The surface this binder covered was a broad stretch of β-strands and adjoining loops on a DUF2963 domain-containing protein from Candidatus Phytoplasma solani. It mixed aromatic and aliphatic side chains with small polar ones.

Target sequence: MQKAKEYQTINYRSDGTIKSIIEFNPSTGKQVKATIFQQDGTTVDSIIEFNPSTGKQVKTTIYQPDGTTVDYITEFDPSTRKIVKATIFQQDGKTIDYIIESDPNTGNVFKSTYYQQDGTTVDFISDFDPSTGELVKTTFYQSDGTISDIINY

The starting design, a 71-residue minibinder: MIYSPPDYISNYKDKDGKPYLIILQPKKGRLDPEKVEKLIEKVEKVEDVKEIIEILEDFLKENPDYTVRLI

Predicted complex (target, then binder):
Amino acid sequence: MQKAKEYQTINYRSDGTIKSIIEFNPSTGKQVKATIFQQDGTTVDSIIEFNPSTGKQVKTTIYQPDGTTVDYITEFDPSTRKIVKATIFQQDGKTIDYIIESDPNTGNVFKSTYYQQDGTTVDFISDFDPSTGELVKTTFYQSDGTISDIINY
Amino acid sequence: MIYSPPDYISNYKDKDGKPYLIILQPKKGRLDPEKVEKLIEKVEKVEDVKEIIEILEDFLKENPDYTVRLI
């Protein structure tokens, strides 16, 4: 009873390859991490992280086909279990391409932020009505960070 | 005056209620509203995420100047 246990289960596909590895919190029995593999059973597709107390999904990291370079990250609201943020990276898996933010109650996107190649200078921001999902405004920026145009829809 | 936006983002739920985001963006400039409308019409007719993926892949073949993501 006194030994720390790292509970894991390995789930297999019908062809015998590994589908996923699920890790559990030994105190609560709840999932804390799931590693999902590509069809080959060895290359990581995604990692799902859970709140260790509630077992609710918090974050998913999706990898590019190489299994090591990040493609995008989604983050979830613990109460509604809806996506509240998605961060999409450029090909290097380190430089941000764009960020999508969603209302935790409606699930609708209310903001998209696109960056220039450097991943830090804003290119444009679109604002959406979180109740309807309709595009409301896009603000375009110049390389120096000043506003170059605003479109109201 | 009609302004074409630089991105299109839609919520989608499959038949099991799993939520997804469809993100469509031209590599340069603004969306073509006619292309967006055609894509949406096809996506709205299906509830299987595998079929959605096929539709998005076909769109990219015909429109290599666009990026599409299903998140």

Nothing was measured experimentally; all structures and binding effects were computed. Each variant added mutations to the best binder so far, called the template.

## Positions 9 and 25

Swapped into the template, alanine in place of Ile9 and isoleucine in place of Gln25 impaired predicted binding. Ile9 had rested against target Ile100, Val109 and Phe128, and Gln25 against target Tyr114. The variant could not be placed reliably, perhaps because alanine left that hydrophobic patch uncovered.

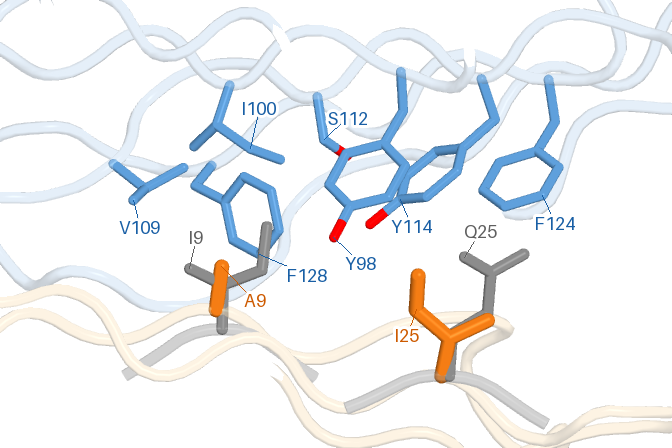
Alanine in place of Ile9 and isoleucine in place of Gln25, with old side chains gray, new ones orange, and target residues including Ile100 and Tyr114 blue. In every panel, a dashed line is a polar contact in that particular model; the text follows the consensus of the predictions, so the two can differ.

## Positions 4 and 11

Computationally, the binder carrying asparagine in place of Ser4 and glutamine in place of Asn11 bound better, and it became the template. Asn11 had hydrogen-bonded to target Asn108 and the Gly107 backbone. The longer glutamine kept the Gly107 bond and reached target Ser102 and the Ile83 backbone. Binder Pro19 and Leu21 also settled against Ile83, although some packing elsewhere was lost. Asn4 made no lasting contact, but neither mutation was tested alone.

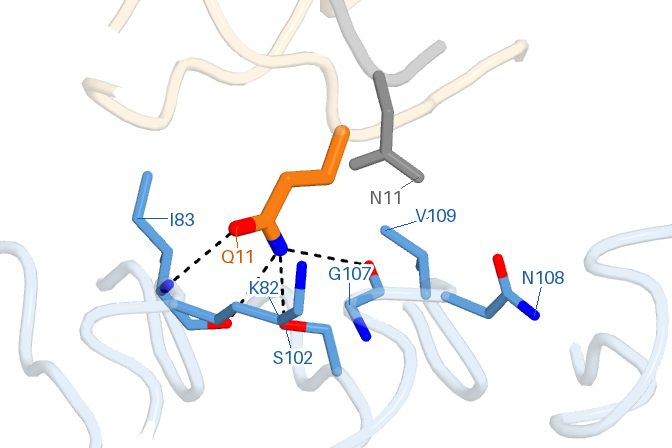
Glutamine in place of Asn11, with target Ile83, Ser102 and Gly107.

## Positions 7 and 23

With leucine in place of Asp7 and methionine in place of Ile23, predicted affinity fell sharply. Asp7 had hydrogen-bonded to target Ser112, Tyr114 and Ser126, while Ile23 lay against target Tyr98 and Ile100. No convincing complex emerged, plausibly because leucine cannot bond to those hydroxyls.

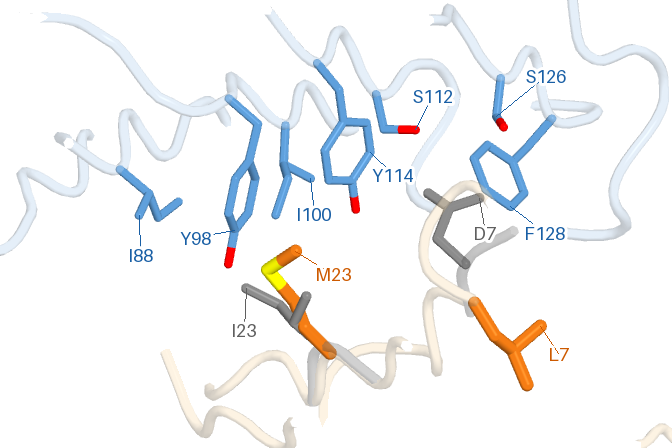
Leucine in place of Asp7 and methionine in place of Ile23, overlaid on the template's pose with target Tyr98 and Ser112.

## Positions 3 and 21

Phenylalanine in place of Tyr3 and alanine in place of Leu21 sent predicted affinity far down. Tyr3 had touched target Ile151 and Tyr153, and Leu21 target Ile83 and Ile100. The binder's placement became uncertain. Phenylalanine preserves the ring, so the lost leucine bulk seemed the likelier cause.

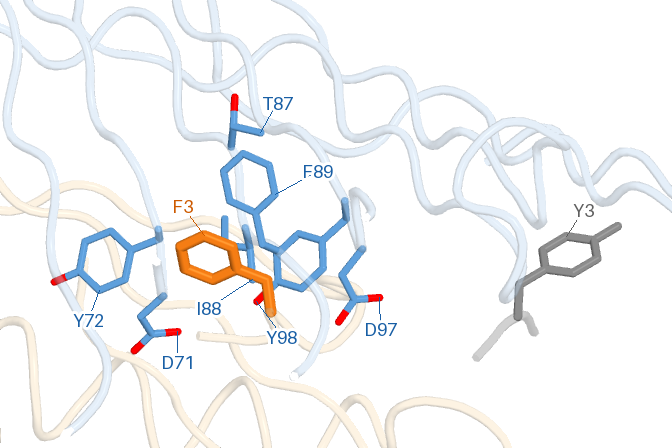
Phenylalanine in place of Tyr3, overlaid on the template's pose, with target Tyr72, Ile88 and Tyr98 drawn.

## Positions 9 and 71

The predicted outcome of threonine in place of Ile9 and lysine in place of Ile71 was a large loss of binding. Ile9 had covered target Ile100 and Val109, and Ile71 target Tyr72 and Ile88. Both mutations brought polarity to hydrophobic contacts, which may explain why no dependable binding mode appeared.

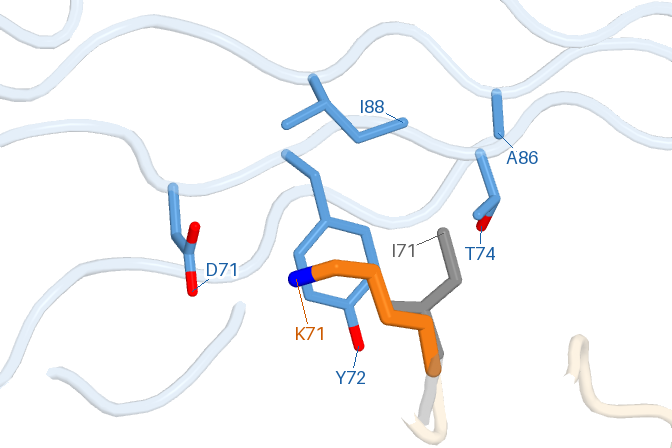
Lysine in place of Ile71, with target Asp71, Tyr72 and Ile88.

## Positions 23 and 70

Introducing alanine in place of Ile23 and phenylalanine in place of Leu70 severely impaired modelled binding. Ile23 had leaned on target Tyr98 and Ile100, whereas Leu70 only grazed target Tyr72. Alanine was probably too short, but without a trustworthy complex, a cost from the new ring could not be excluded.

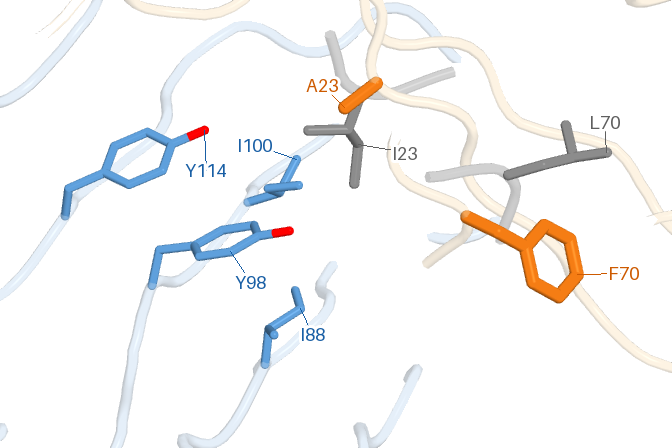
Alanine in place of Ile23 and phenylalanine in place of Leu70, with target Tyr98 and Ile100.

## Positions 7 and 25

In the calculations, the variant with glutamate in place of Asp7 and phenylalanine in place of Gln25 bound more favorably, and both mutations were carried forward. Glutamate preserved the hydrogen bonds to target Ser112, Tyr114 and Ser126. Phenylalanine gave up glutamine's hydrogen bonds to target Tyr98 and Tyr114 but still lay against both, suggesting that these tyrosines could be served by an aromatic neighbor.

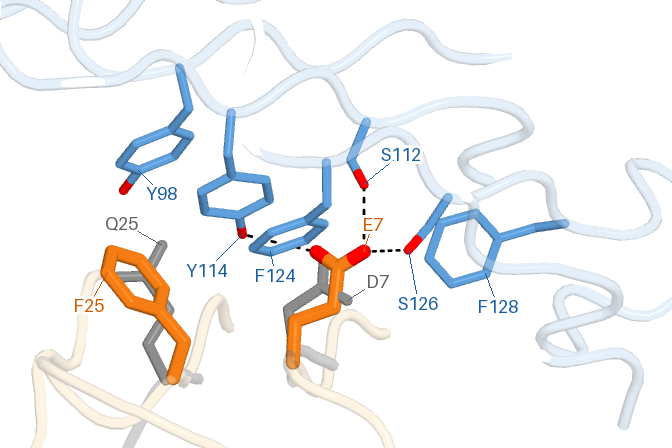
Glutamate in place of Asp7 and phenylalanine in place of Gln25, with target Tyr98, Tyr114 and Ser126.

## Positions 5 and 23

With tyrosine in place of Pro5 and valine in place of Ile23, the binder showed a large gain in predicted affinity and became the template. Tyr5 met target Leu135 and Tyr153, as proline had, while the binder's Asn4 backbone gained a hydrogen bond to Tyr153. Val23 kept its contact with target Tyr98 and added Ile100. A freer loop and a snugger strand may both have contributed.

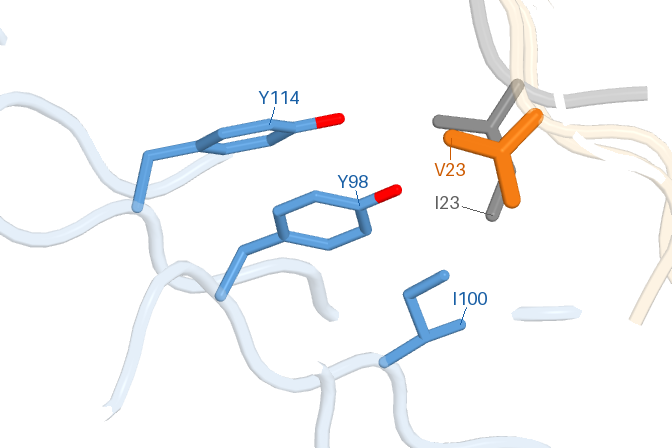
Valine in place of Ile23, with target Tyr98, Ile100 and Tyr114.

## Positions 7 and 70

Valine in place of Glu7 and tryptophan in place of Leu70 drove computed affinity steeply down. The complex was no longer well defined. Valine could not replace glutamate's bonds to the target hydroxyls, a likely penalty, and tryptophan added bulk where leucine had merely brushed target Tyr72.

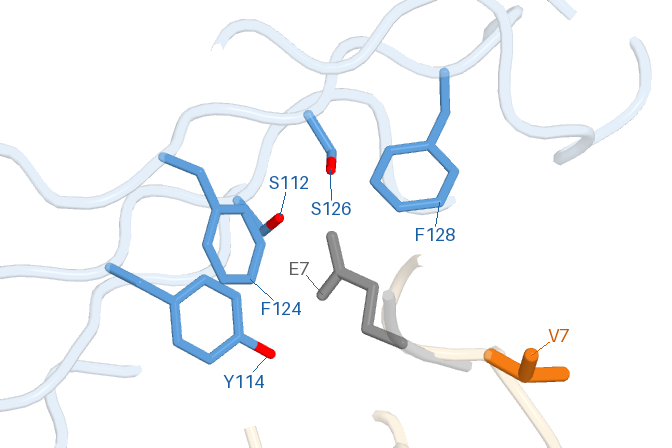
Valine in place of Glu7, overlaid on the template's pose with target Ser112, Tyr114 and Ser126.

## Positions 11 and 57

For proline in place of Gln11 and lysine in place of Glu57, the predicted result was much weaker binding. No clear arrangement was found. Glu57, on a helix, had no stable target contact, so suspicion fell on proline, which distorts strands and lacks the amide that had bonded to target Ile83, Ser102 and Gly107.

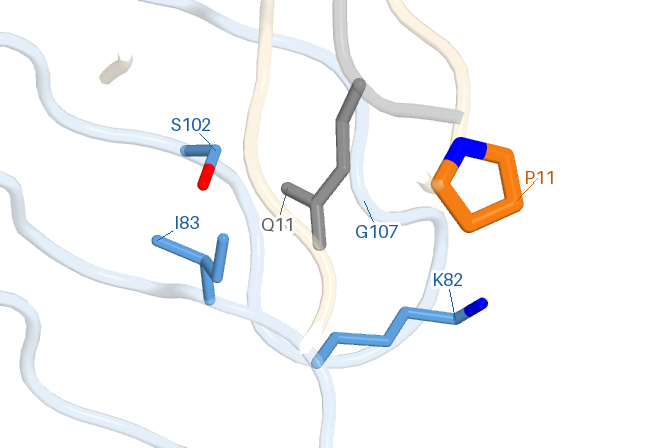
Proline in place of Gln11, overlaid on the template's pose with target Ile83, Ser102 and Gly107.

## Positions 18 and 46

Putting phenylalanine in place of Lys18 and threonine in place of Val46 left predicted binding about the same, so the template stayed. Neither original residue had engaged the target consistently. The new ring only skimmed target Arg81, and Thr46 found no regular partner.

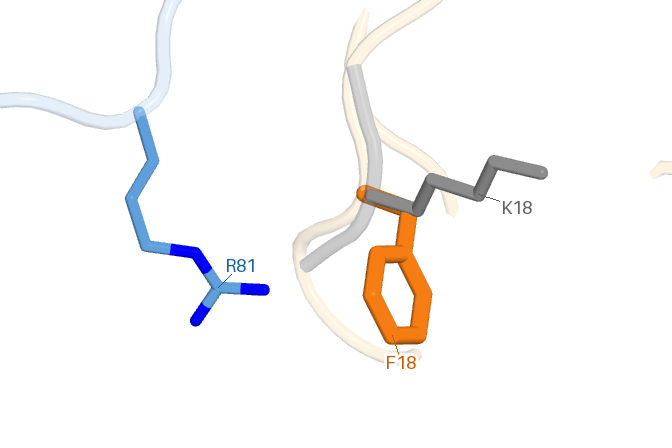
Phenylalanine in place of Lys18, with target Arg81.

## Positions 7 and 11

Computationally, the binder with lysine in place of Glu7 and asparagine in place of Gln11 bound far less favorably. It lacked a credible docked position. Asparagine had been tolerated in the starting design, which pointed toward lysine: its positively charged tip cannot accept hydrogen bonds from the target hydroxyls as glutamate did.

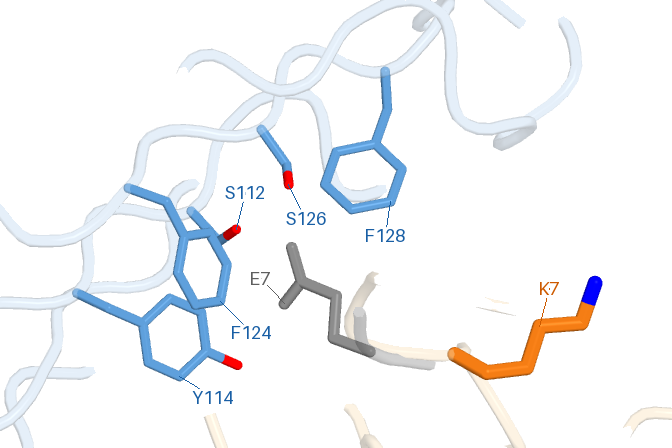
Lysine in place of Glu7, overlaid on the template's pose with target Ser112, Tyr114 and Ser126.

## Positions 11 and 24

With proline in place of Gln11 and alanine in place of Leu24, expected affinity dropped heavily. The binding geometry was unresolved. Proline again removed glutamine's hydrogen bonds, while Leu24 had no persistent target contact and may instead have supported the binder's fold.

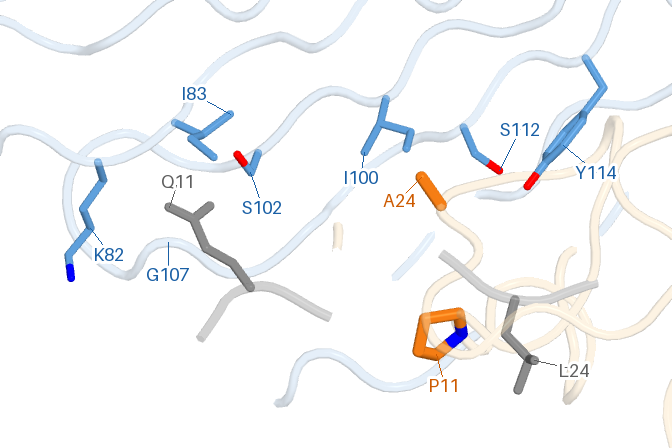
Proline in place of Gln11 and alanine in place of Leu24, overlaid on the template's pose with target Ile83 and Gly107.

## Positions 6 and 7

Leucine in place of Pro6 and serine in place of Glu7 pushed predicted affinity far lower. Pro6 had nestled against target Phe124, Thr138 and Phe140. The variant had no reliable placement; leucine may have loosened the loop, and serine was probably too short to bridge the target hydroxyls.

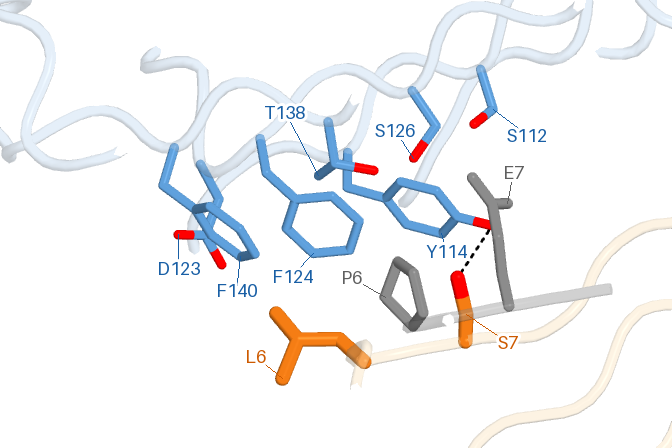
Leucine in place of Pro6 and serine in place of Glu7, with target Tyr114, Phe124 and Phe140.

## Positions 6 and 11

The modelled outcome of leucine in place of Pro6 and tyrosine in place of Gln11 was a major loss of binding. Again the complex was uncertain. Proline's compact ring was gone, and tyrosine may have been too bulky for glutamine's site between target Ile83 and Gly107.

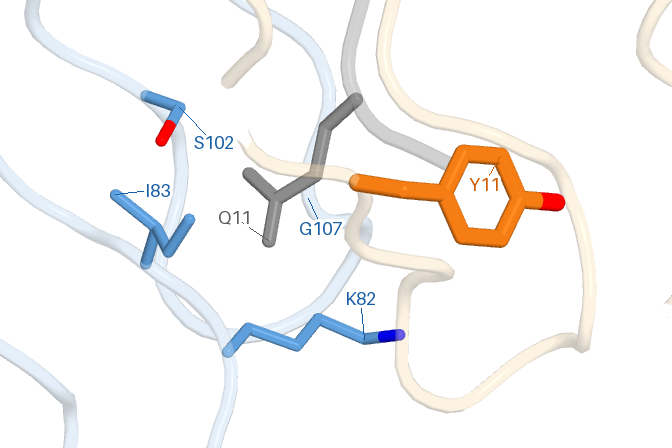
Tyrosine in place of Gln11, overlaid on the template's pose with target Ile83, Ser102 and Gly107.

## Positions 21 and 23

Swapped into the template, methionine in place of Leu21 and alanine in place of Val23 weakened predicted binding. Methionine retained leucine's contacts with target Ile83 and Ile100, but alanine lost Ile100 and scarcely reached target Tyr98. Binder Pro6 also lost target Phe124 and Thr138, suggesting that the disturbance spread along the interface.

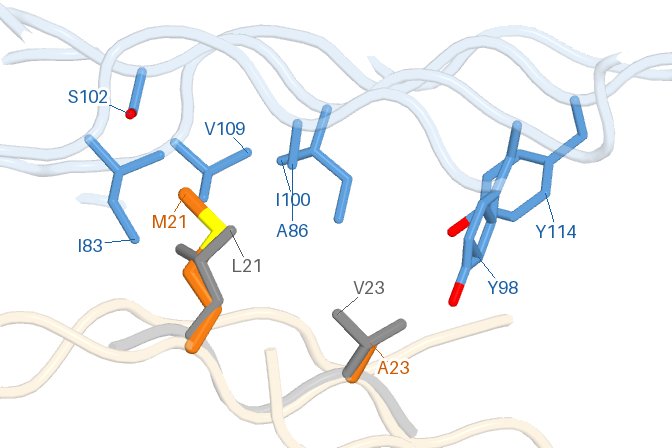
Methionine in place of Leu21 and alanine in place of Val23, with target Ile83, Tyr98 and Ile100.

## Positions 19 and 71

The binder carrying isoleucine in place of Pro19 and leucine in place of Ile71 was predicted to bind much less well. Pro19 had sat against target Phe76 and Ile83, whereas isoleucine just grazed target Lys82. Leu71 kept target Tyr72 but lost Ile88, and binder Gln11 lost its bonds to target Ile83 and Ser102. Shape apparently mattered as well as hydrophobicity.

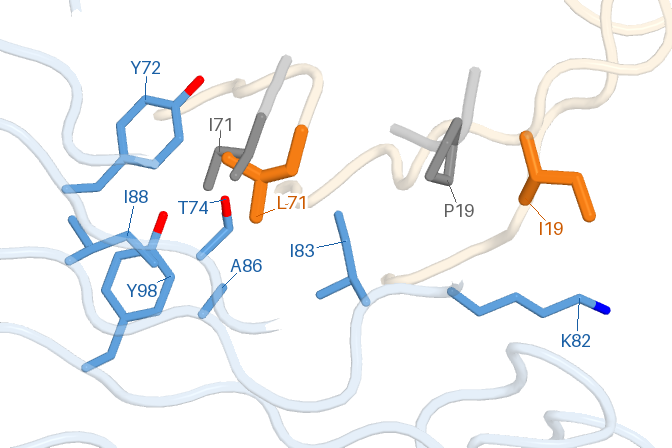
Isoleucine in place of Pro19 and leucine in place of Ile71, with target Tyr72, Ile83 and Ile88.

## What the predictions favored

The best design, predicted to bind far better than the start, carried the new residues Asn4, Tyr5, Glu7, Gln11, Val23 and Phe25.

Its sequence: MIYNYPEYISQYKDKDGKPYLIVLFPKKGRLDPEKVEKLIEKVEKVEDVKEIIEILEDFLKENPDYTVRLI

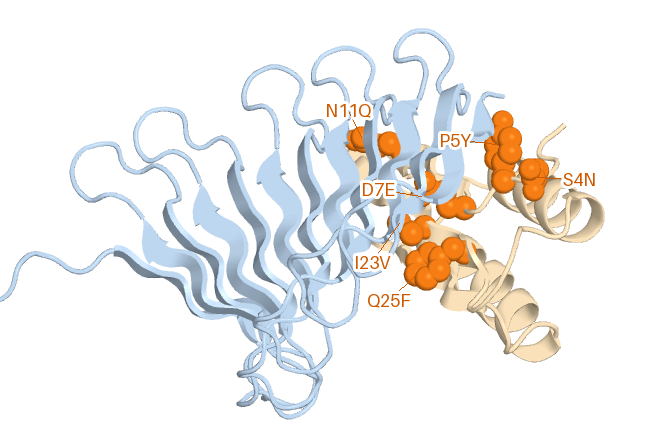
The final complex, with the target pale blue, the binder pale orange and side chains that differ from the start as orange spheres.

Because mutations came in pairs, preferences at single positions remained inferences. The predictions favored two polar anchors on the binder: a carboxylate at position 7 for target Ser112, Tyr114 and Ser126, and glutamine at 11 for target Ser102 and the backbone of Ile83 and Gly107.

Around these anchors, they favored closely fitting rings and hydrophobic side chains. In the binder's loop, that meant tyrosines at 3 and 5 and proline at 6. Along its strands, it meant isoleucine at 9 and 71, proline at 19, leucine at 21, and valine at 23 with phenylalanine at 25 over target Tyr98.

The changes to avoid, by these predictions, were removing the acid at 7, putting proline or a large ring at 11, replacing the prolines at 6 and 19, adding aromatic bulk at 70, making 9 or 71 polar, and trimming 9, 21 or 23 to alanine.